Reading substitutions in an antibody against a Smr/MutS family protein

The target is a Smr/MutS family protein from a Bacteroidia bacterium.

Target sequence: MGKLKLDLHDIYNNTKAIDKALEEIFEEAVEKKIKEVEIIPGKGSGQLRKKVHRFLQKPHIRPLYHRIVNDAKNHGRLFVYFKFK

Starting antibody Fv, numbered sequentially along each chain: VH: QVQLQQSGPELVRPGASVKISCKASGYTFTGYFMNWVKQRPGQGLEWIGWIFPGTGETKYNEKFKGKATLTVDKSSSTAFMQLSSLTSEDSAVYFCATFQFLRRSYWGQGTTVTVSS VL: DIVMTQAAFSNPVTLGTSASISCRSSKSVVDSDGNTYLYWYLQRPGQSPQLLIYRVSNRASGVPDRFSGSGSGTDFALRISRVEAEDVGVYYCGQGLQLPFTFGTGTKLELK

Predicted complex (target, then binder):
């Protein structure tokens, strides 16, 4: 109810699938008023993490959340905190 | 399921103001931008601006700054556009629309504003 | 502003044949994310615009496969195979890369 998880490591080499998965999890978060989304881009490459950060900066995405937290012990993990209460 | 229901046609005098409503249903009103678009007879579409109902934040096409004012009422899931200092150039059909994730669009039925002298 | 240019009319078409509608943008509509933010809308007589194609070539939900989009950079086309009577209306291209969002002036599709 208050949290969702998206693990991207199985589709890391499919750009269209990544875009679709990010859009779908954010759409679900909006419709269910989810407080937190965990995104796991996977280990090994900073390119997927950069792609996730670019998505988060899009004009229709940026207003949905108030904070992003990187997991200091797992460089591939991001927590997005939505403005919905 | 998603529906945007706009207020009815307006016949107004030059110099007056008009406020058009757009009631949303079938989706999370506070999670998507509400856009407003102008269509003059025989002409194309002009984007007026948008408002994010969750925060009230607005952005306007520079052509419409000072002409259009966008607001929302979150409790009724209704967006509003006020047009001020009306002239014949403001006679048009006005649409509200939401462009969800830039891959879906839902439009109101349009509101005709006629400015007659 | 990014200016979107369309011809006002297509050549009239016979039912069951194909039509093509062109759109040109004054600047690239390709973002740094690799996506091209070019859209096609149909406005049938007396109706609101409806989305046909998003991001150049993706059909919106419920849109028949006889509609297809193509192009890159600044030059784009909408192709309608097997034109039906219900395809009559005005077709707009639009860009969603930058504010203000902008649309072409529309291309009217007519039947012979």
């Amino acid at each position: 109810m208050g949290k969702l998880k998206l693990d991207l490591h199985d589709i890391y080499n499919n750009t269209k699938a990544i875009d679709k998965a990010l859009e779908e999890i954010f759409e679900e978060a909006v419709e269910k008023k989810i407080k937190e989304v965990e995104i796991i881009p996977g280990k090994g490459s900073g390119q997927l993490r950069k792609k996730v950060h670019r998505f988060l900066q899009k004009p229709h995405i940026r207003p949905l959340y108030h904070r992003i937290v990187n997991d200091a012990k797992n460089h591939g993990r991001l927590f997005v905190y939505f403005k919905f209460k | 399921q998603v529906q945007l229901q706009q207020s009815g046609p307006e016949l107004v005098r030059p110099g007056a103001s008009v406020k058009i409503s757009c009631k949303a249903s079938g989706y999370t009103f506070t999670g998507y931008f509400m856009n407003w678009v102008k269509q003059r007879p025989g002409q194309g579409l002009e984007w007026i601006g948008w408002i994010f109902p969750g925060t009230g934040e607005t952005k306007y096409n520079e052509k419409f700054k000072g002409k259009a004012t966008l607001t929302v009422d979150k409790s009724s899931s209704t967006a509003f556009m006020q047009l001020s200092s009306l002239t014949s150039e403001d006679s048009a059909v006005y649409f509200c629309a939401t462009f969800q994730f830039l891959r879906r669009s839902y439009w109101g039925q349009g509101t005709t504003v006629t400015v007659s002298s | 502003d990014i200016v979107m240019t369309q011809a006002a009319f297509s050549n009239p078409v016979t039912l069951g044949t194909s039509a093509s509608i062109s759109c040109r943008s004054s600047k690239s509509v390709v973002d740094s994310d690799g996506n091209t933010y070019l859209y096609w809308y149909l406005q049938r007589p007396g109706q609101s615009p409806q989305l046909l194609i998003y991001r150049v070539s993706n059909r919106a939900s419920g849109v028949p496969d006889r509609f297809s989009g193509s192009g890159s950079g600044t030059d784009f086309a909408l192709r309608i195979s097997r034109v039906e009577a219900e395809d009559v209306g005005v077709y707009y291209c639009g860009q969603g890369l930058q504010l203000p969002f902008t649309f072409g002036t529309g291309t009217k599709l007519e039947l012979k």

All structures and binding outcomes here are a model's in silico predictions, not measurements.

The first variant carries heavy-chain p.Tyr27Ser, in CDR-H1, where the tyrosine only grazes target Glu31. With this substitution, predicted binding suffers. The model cannot place the variant reliably on the target. So slight a contact hardly explains the loss, and the ring may instead support the loop's shape. The starting design remains the running best.

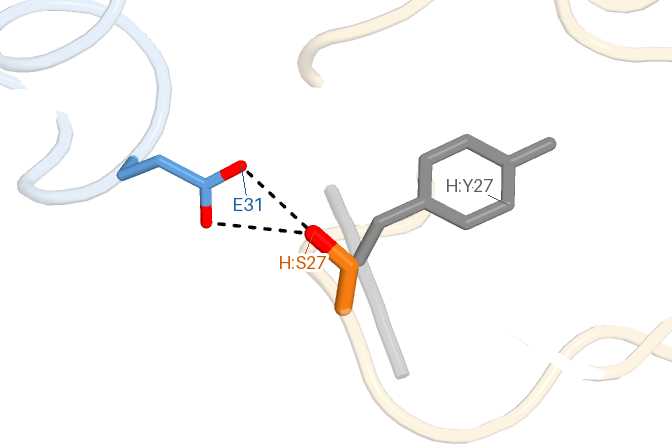
Heavy-chain p.Tyr27Ser beside target Glu31, with the old side chain gray, the new one orange and the target's residues blue. Dashes in these pictures mark polar contacts in a single prediction; only those that persist from model to model count as bonds in the text.

Heavy-chain p.Tyr32Ser replaces a CDR-H1 tyrosine that rests against target Val30 and hydrogen-bonds to Glu31. The predicted consequence for complex formation is little difference, and the variant is set aside. Serine makes no lasting contact, and heavy-chain Thr28 loses a hydrogen bond to target Glu31, so these particular interactions appear dispensable.

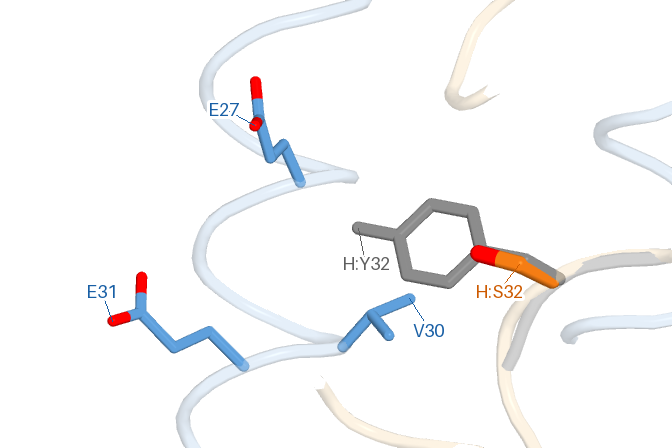
Heavy-chain p.Tyr32Ser with target Glu27, Val30 and Glu31.

Heavy-chain p.Thr28Arg and p.Thr55Ile come together. Thr28, in CDR-H1, sits against target Val30, hydrogen-bonds to its backbone, and bonds to target Glu31 through both side chain and backbone. Thr55, in CDR-H2, just brushes target Lys83. Compared with the running best, the pair produces far looser predicted binding. No dependable complex emerges. Thr28 has more contacts to lose, but either substitution could be responsible.

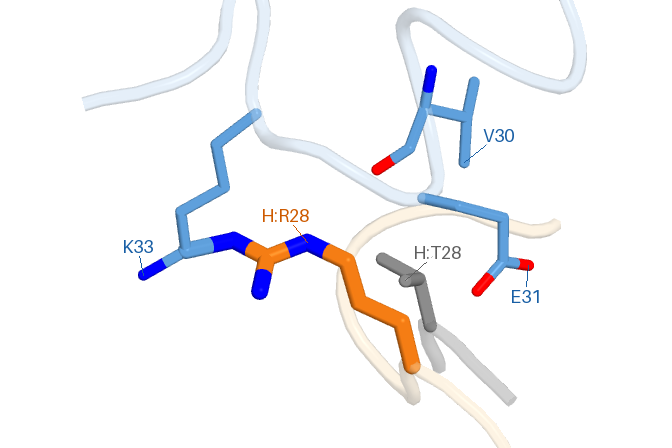
Heavy-chain p.Thr28Arg with target Val30, Glu31 and Lys33.

Heavy-chain p.Tyr32Leu and p.Arg104Leu replace the tyrosine touching target Val30 and Glu31 and a CDR-H3 arginine salt-bridged to target Glu27. This variant probably binds much less strongly, according to the model, and its placement is uncertain. Leucine cannot pair with a carboxylate, so the missing charge is a plausible cause, although tolerance of serine at position 32 does not guarantee tolerance of leucine.

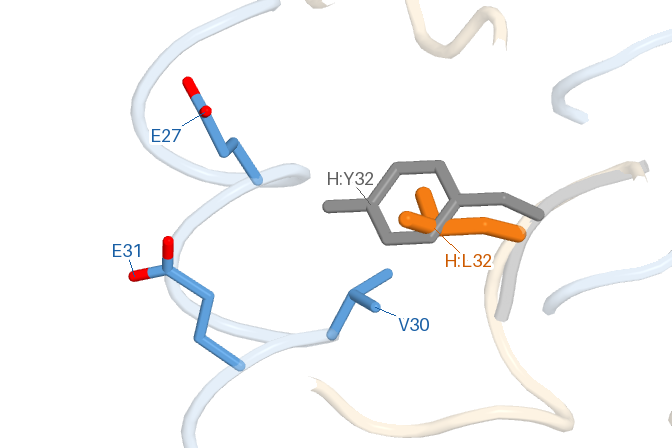
Heavy-chain p.Tyr32Leu with target Glu27, Val30 and Glu31.

Heavy-chain p.Phe101Ile changes a CDR-H3 ring nestled among target Phe26 and Glu27, on a helix, and His60 and Ile61, in a loop. Benchmarked against the running best, the variant ranks far lower for predicted binding. The model finds no convincing fit. Isoleucine is also hydrophobic, but its shorter, branched shape probably cannot span both surfaces as a flat ring does.

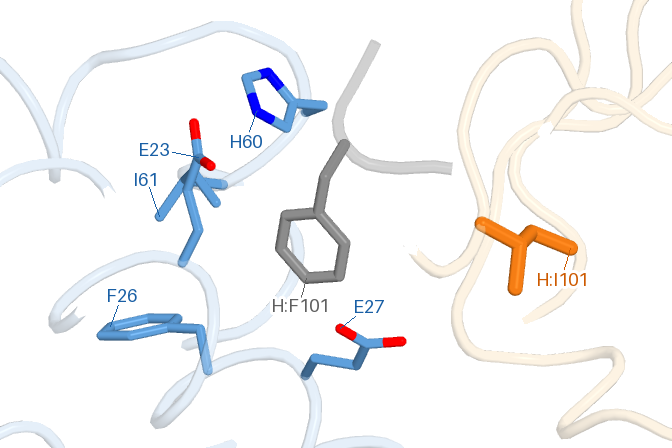
Heavy-chain p.Phe101Ile, laid onto the earlier design's pose, among target Glu23, Phe26, Glu27, His60 and Ile61.

Heavy-chain p.Thr28Lys alters only the threonine bonded to target Val30 and Glu31. With it, the antibody is expected to bind far less tightly. Its contacts cannot be assigned reliably. A positive charge near a glutamate looks attractive, but a long, flexible lysine probably cannot reproduce threonine's close-range bonding and packing.

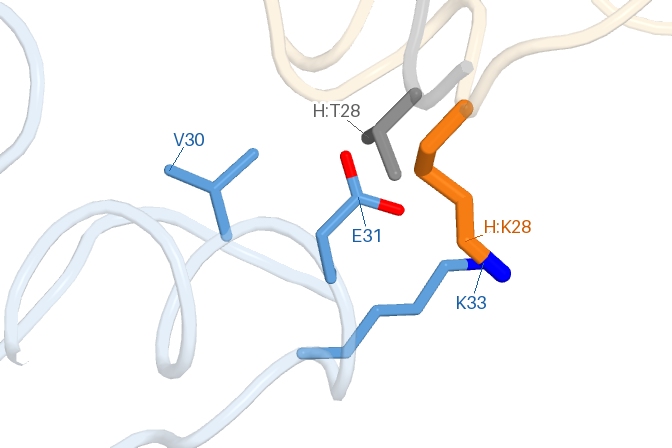
Heavy-chain p.Thr28Lys with target Val30, Glu31 and Lys33.

Heavy-chain p.Thr28Ser keeps the hydroxyl beside target Val30 and Glu31 and removes just a methyl group. On this change, predicted binding suffers badly, and the bound arrangement is unresolved. A hydroxyl alone seems insufficient. The methyl may supply packing against the valine while holding the hydroxyl in a useful orientation.

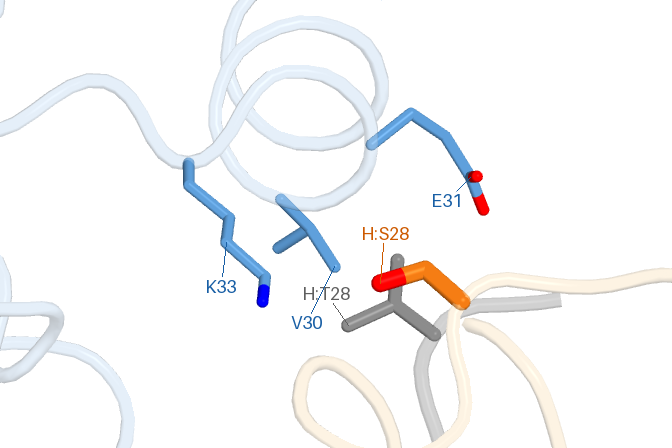
Heavy-chain p.Thr28Ser with target Val30, Glu31 and Lys33.

Heavy-chain p.Tyr27Trp and p.Phe52Trp enlarge two rings, the first skimming target Glu31 and the second, in CDR-H2, lying against target Pro63 and Leu64. The computed consequence for complex formation is a large loss. There is no trustworthy structure to inspect, though either tryptophan might crowd its surroundings.

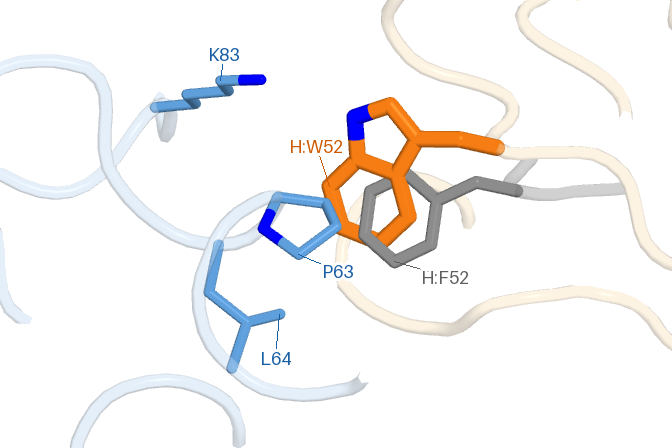
Heavy-chain p.Phe52Trp with target Pro63, Leu64 and Lys83.

Light-chain p.Val29Leu lengthens a CDR-L1 residue that has no persistent contact with the target. Set against the running best, it produces tighter predicted binding. Leucine makes no persistent contact either, so the contacts do not explain the gain. It may help settle the loop that presents light-chain Asp33 and Tyr37 to target Lys58. This variant becomes the running best.

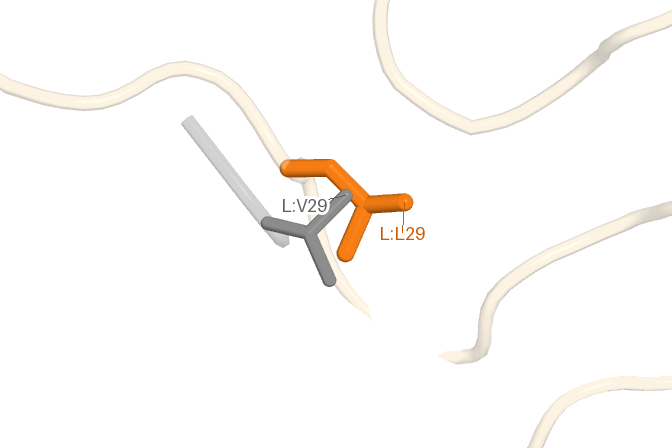
Light-chain p.Val29Leu, with no target residue near enough to draw.

Heavy-chain p.Arg103Lys and p.Arg104Tyr replace neighboring CDR-H3 arginines. Both form salt bridges with target Glu27, and Arg103 also leans on and pairs with target Glu23. The model suggests that this variant binds much less strongly, and it offers no firm binding geometry. Losing a positive charge beside an acidic helix is a likely cause, but lysine's shorter reach could also matter.

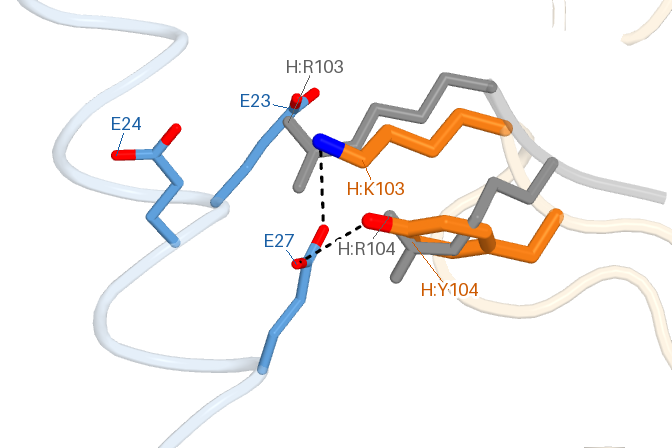
Heavy-chain p.Arg103Lys and p.Arg104Tyr with target Glu23, Glu24 and Glu27.

Heavy-chain p.Thr28Leu and p.Leu102Glu change the threonine at target Val30 and Glu31 and a CDR-H3 leucine touching target His60. Against the running best, the variant ranks far lower for computed binding. It has no well-defined placement. Leucine lacks threonine's hydroxyl, and the new glutamate may be repelled by the target's acidic helix, so both could contribute.

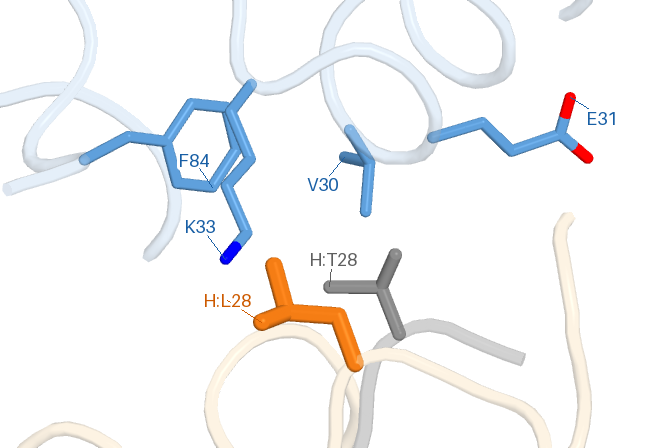
Heavy-chain p.Thr28Leu with target Val30, Glu31, Lys33 and Phe84.

Light-chain p.Asp33Pro and p.Asn58Leu come next. Asp33, in CDR-L1, touches target Arg54 and forms a salt bridge with target Lys58, while Asn58, in CDR-L2, scarcely reaches target Lys16. With both substitutions, the antibody is expected to bind far less tightly. The modelled complex is unreliable. Proline removes the charge and restricts the backbone, which could account for the loss, though its effect is not isolated.

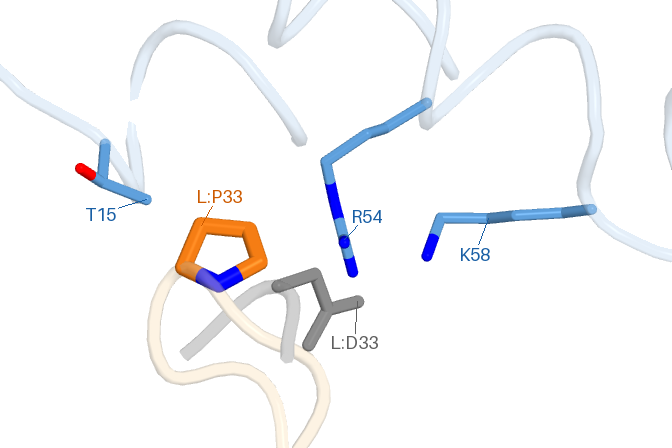
Light-chain p.Asp33Pro with target Thr15, Arg54 and Lys58.

Heavy-chain p.Thr28Gly removes the side chain that meets target Val30 and Glu31. Here predicted binding suffers greatly, and the model settles on no clear arrangement. Glycine, serine and lysine each cause a large predicted loss alone, suggesting that this site needs threonine's combination of a hydroxyl and a compact branch.

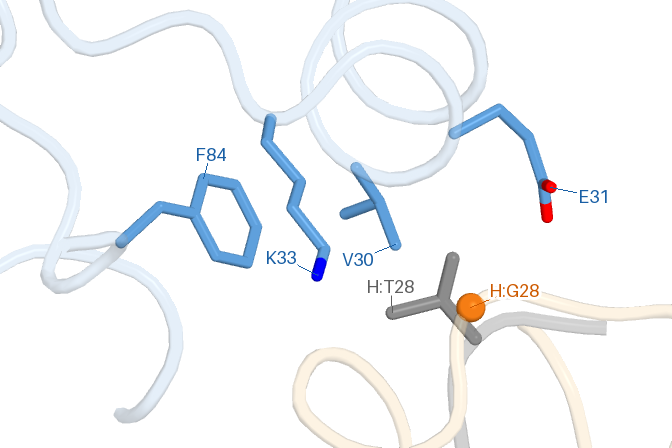
Heavy-chain p.Thr28Gly with target Val30, Glu31, Lys33 and Phe84.

Heavy-chain p.Gly31Phe is paired with light-chain p.Asp33Glu. The CDR-H1 glycine lightly touches target Val30 and Leu64, and the aspartate meets target Arg54 and Lys58. The predicted effect on complex formation is a large loss. No new contacts can be read with confidence. The ring may not fit where glycine sits, or the longer acid may misplace its charge.

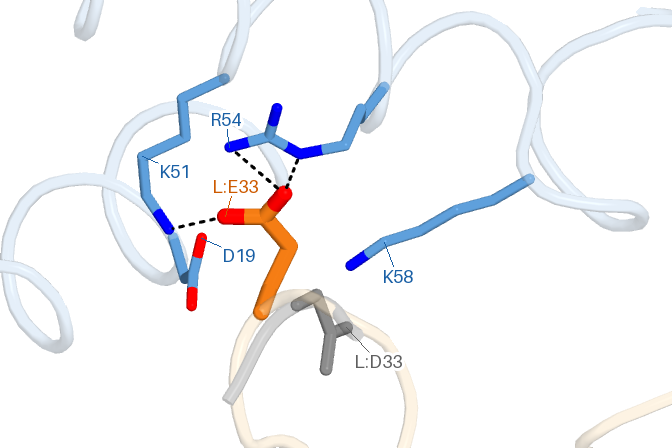
Light-chain p.Asp33Glu with target Asp19, Lys51, Arg54 and Lys58.

Heavy-chain p.Phe52Ile and p.Arg103Tyr replace the ring on target Pro63 and the arginine bridging target Glu23 and Glu27. Relative to the running best, they produce far looser modelled binding, with no credible docked structure. Aromatic rings stack well on proline, and giving up that contact together with two salt bridges may be too costly.

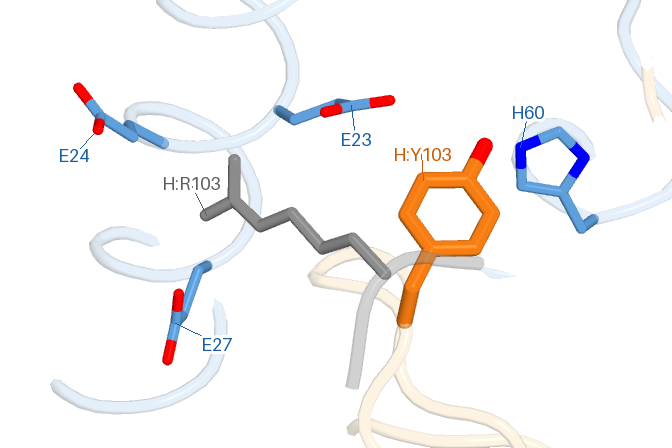
Heavy-chain p.Arg103Tyr with target Glu23, Glu24, Glu27 and His60.

Heavy-chain p.Gln100Lys and p.Arg103Ser both lie in CDR-H3. The glutamine has no stable target contact, whereas the arginine pairs with target Glu23 and Glu27. By prediction, this variant probably binds more strongly. Lys100 forms salt bridges with target Glu27 and Glu31, while Ser103 holds no steady contact. Heavy-chain Leu102 leaves target His60 to lie against Glu23 and bond to it through the leucine's backbone. The positive charge may be better placed, and the small serine may let the loop adjust, but neither can be credited alone. Both join light-chain p.Val29Leu in the running best.

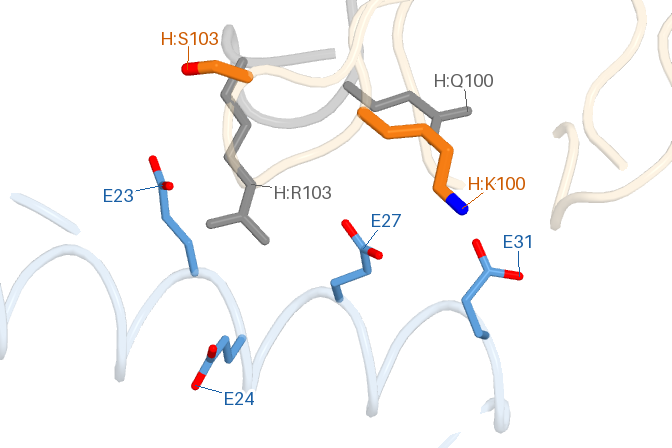
Heavy-chain p.Gln100Lys and p.Arg103Ser with target Glu23, Glu24, Glu27 and Glu31.

Heavy-chain p.Phe33Trp and p.Arg104Lys change a CDR-H1 ring resting on target Pro59 and His60 and the arginine paired with target Glu27. Benchmarked against the running best, the variant ranks higher for predicted binding. Trp33 covers target His60 and Pro63 and hydrogen-bonds to the backbone of Pro59. Lys104 keeps the salt bridge, while heavy-chain Leu102 loses its backbone bond to target Glu23. Tryptophan's ring NH, a donor that phenylalanine lacks, is a plausible source of the gain, though the lysine may share in it. Both substitutions are carried forward.

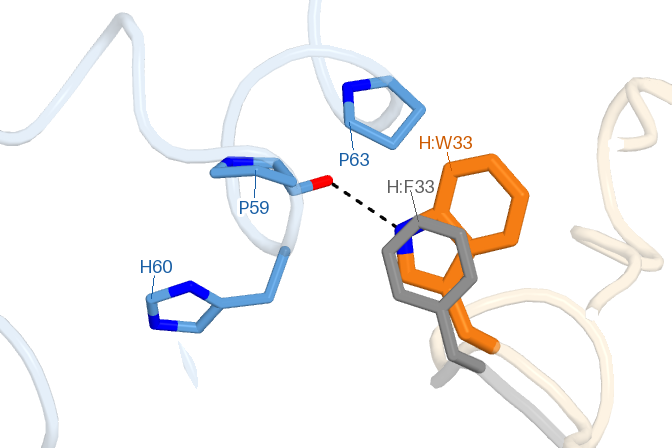
Heavy-chain p.Phe33Trp with target Pro59, His60 and Pro63.

Heavy-chain p.Phe101Trp comes with light-chain p.Asp33Tyr. The phenylalanine now contacts target Glu23, Phe26, Glu27, His60 and Ile61, and the aspartate pairs with target Lys58. With these substitutions, the antibody is expected to bind far less tightly, so neither is kept. Trp101 gives up target Glu23 and reaches Val30 and Leu64, while light-chain Tyr33 lies against target Lys51 and Arg54. Light-chain Arg55 gains a salt bridge with target Glu23, but heavy-chain Leu102 loses target Lys20, and target Lys58 loses its bridges to both light-chain Asp31 and Asp33. The added contacts may not repay those lost charge pairs, or the larger ring at position 101 may shift the fit.

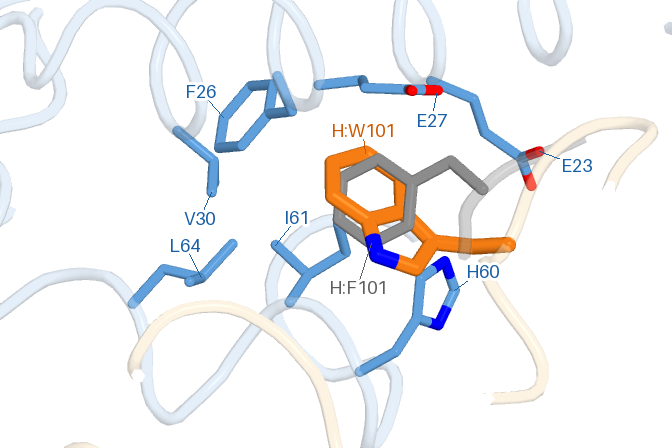
Heavy-chain p.Phe101Trp with target Glu23, Phe26, Glu27, Val30, His60, Ile61 and Leu64.

The best design overall carries light-chain p.Val29Leu and heavy-chain p.Phe33Trp, p.Gln100Lys, p.Arg103Ser and p.Arg104Lys. It ranks far above the start for predicted binding, with moderate confidence in its modelled interface.

Final sequence: VH: QVQLQQSGPELVRPGASVKISCKASGYTFTGYWMNWVKQRPGQGLEWIGWIFPGTGETKYNEKFKGKATLTVDKSSSTAFMQLSSLTSEDSAVYFCATFKFLSKSYWGQGTTVTVSS VL: DIVMTQAAFSNPVTLGTSASISCRSSKSLVDSDGNTYLYWYLQRPGQSPQLLIYRVSNRASGVPDRFSGSGSGTDFALRISRVEAEDVGVYYCGQGLQLPFTFGTGTKLELK

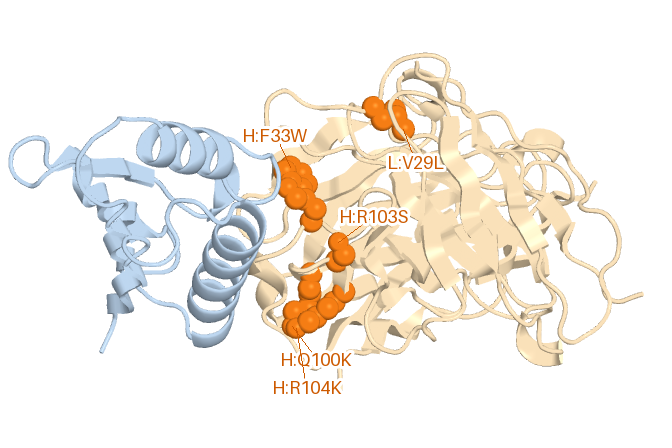
The final complex, with the target pale blue, the antibody pale orange and the side chains that differ from the start as orange spheres.

The predictions favor a binder that meets this target's acidic helix with well-placed positive charge: heavy-chain Lys100 and Lys104 share target Glu27, and Lys100 also reaches Glu31. Along the same helix, heavy-chain Leu102 rests on target Lys20, Glu23 and Glu24, and heavy-chain Thr28 fits closely at target Val30 and Glu31, where the ring of heavy-chain Tyr32 seems optional. Heavy-chain Phe101 spans helix and loop, and the rings of heavy-chain Trp33, Trp50 and Phe52 cover the target from Pro59 to Leu64, with Trp33 also donating a hydrogen bond. Target Lys58 is met by the acids of light-chain Asp31 and Asp33 and a hydrogen bond from Tyr37, and leucine is preferred to valine at light-chain position 29.

The predictions argue against replacing heavy-chain Thr28, or trading the rings of heavy-chain Phe101 and Tyr27 for smaller side chains. Less certainly, because the evidence comes from paired substitutions, they disfavor removing the charge at heavy-chain position 104, changing heavy-chain Phe52 or light-chain Asp33, and adding bulk at the expense of salt bridges.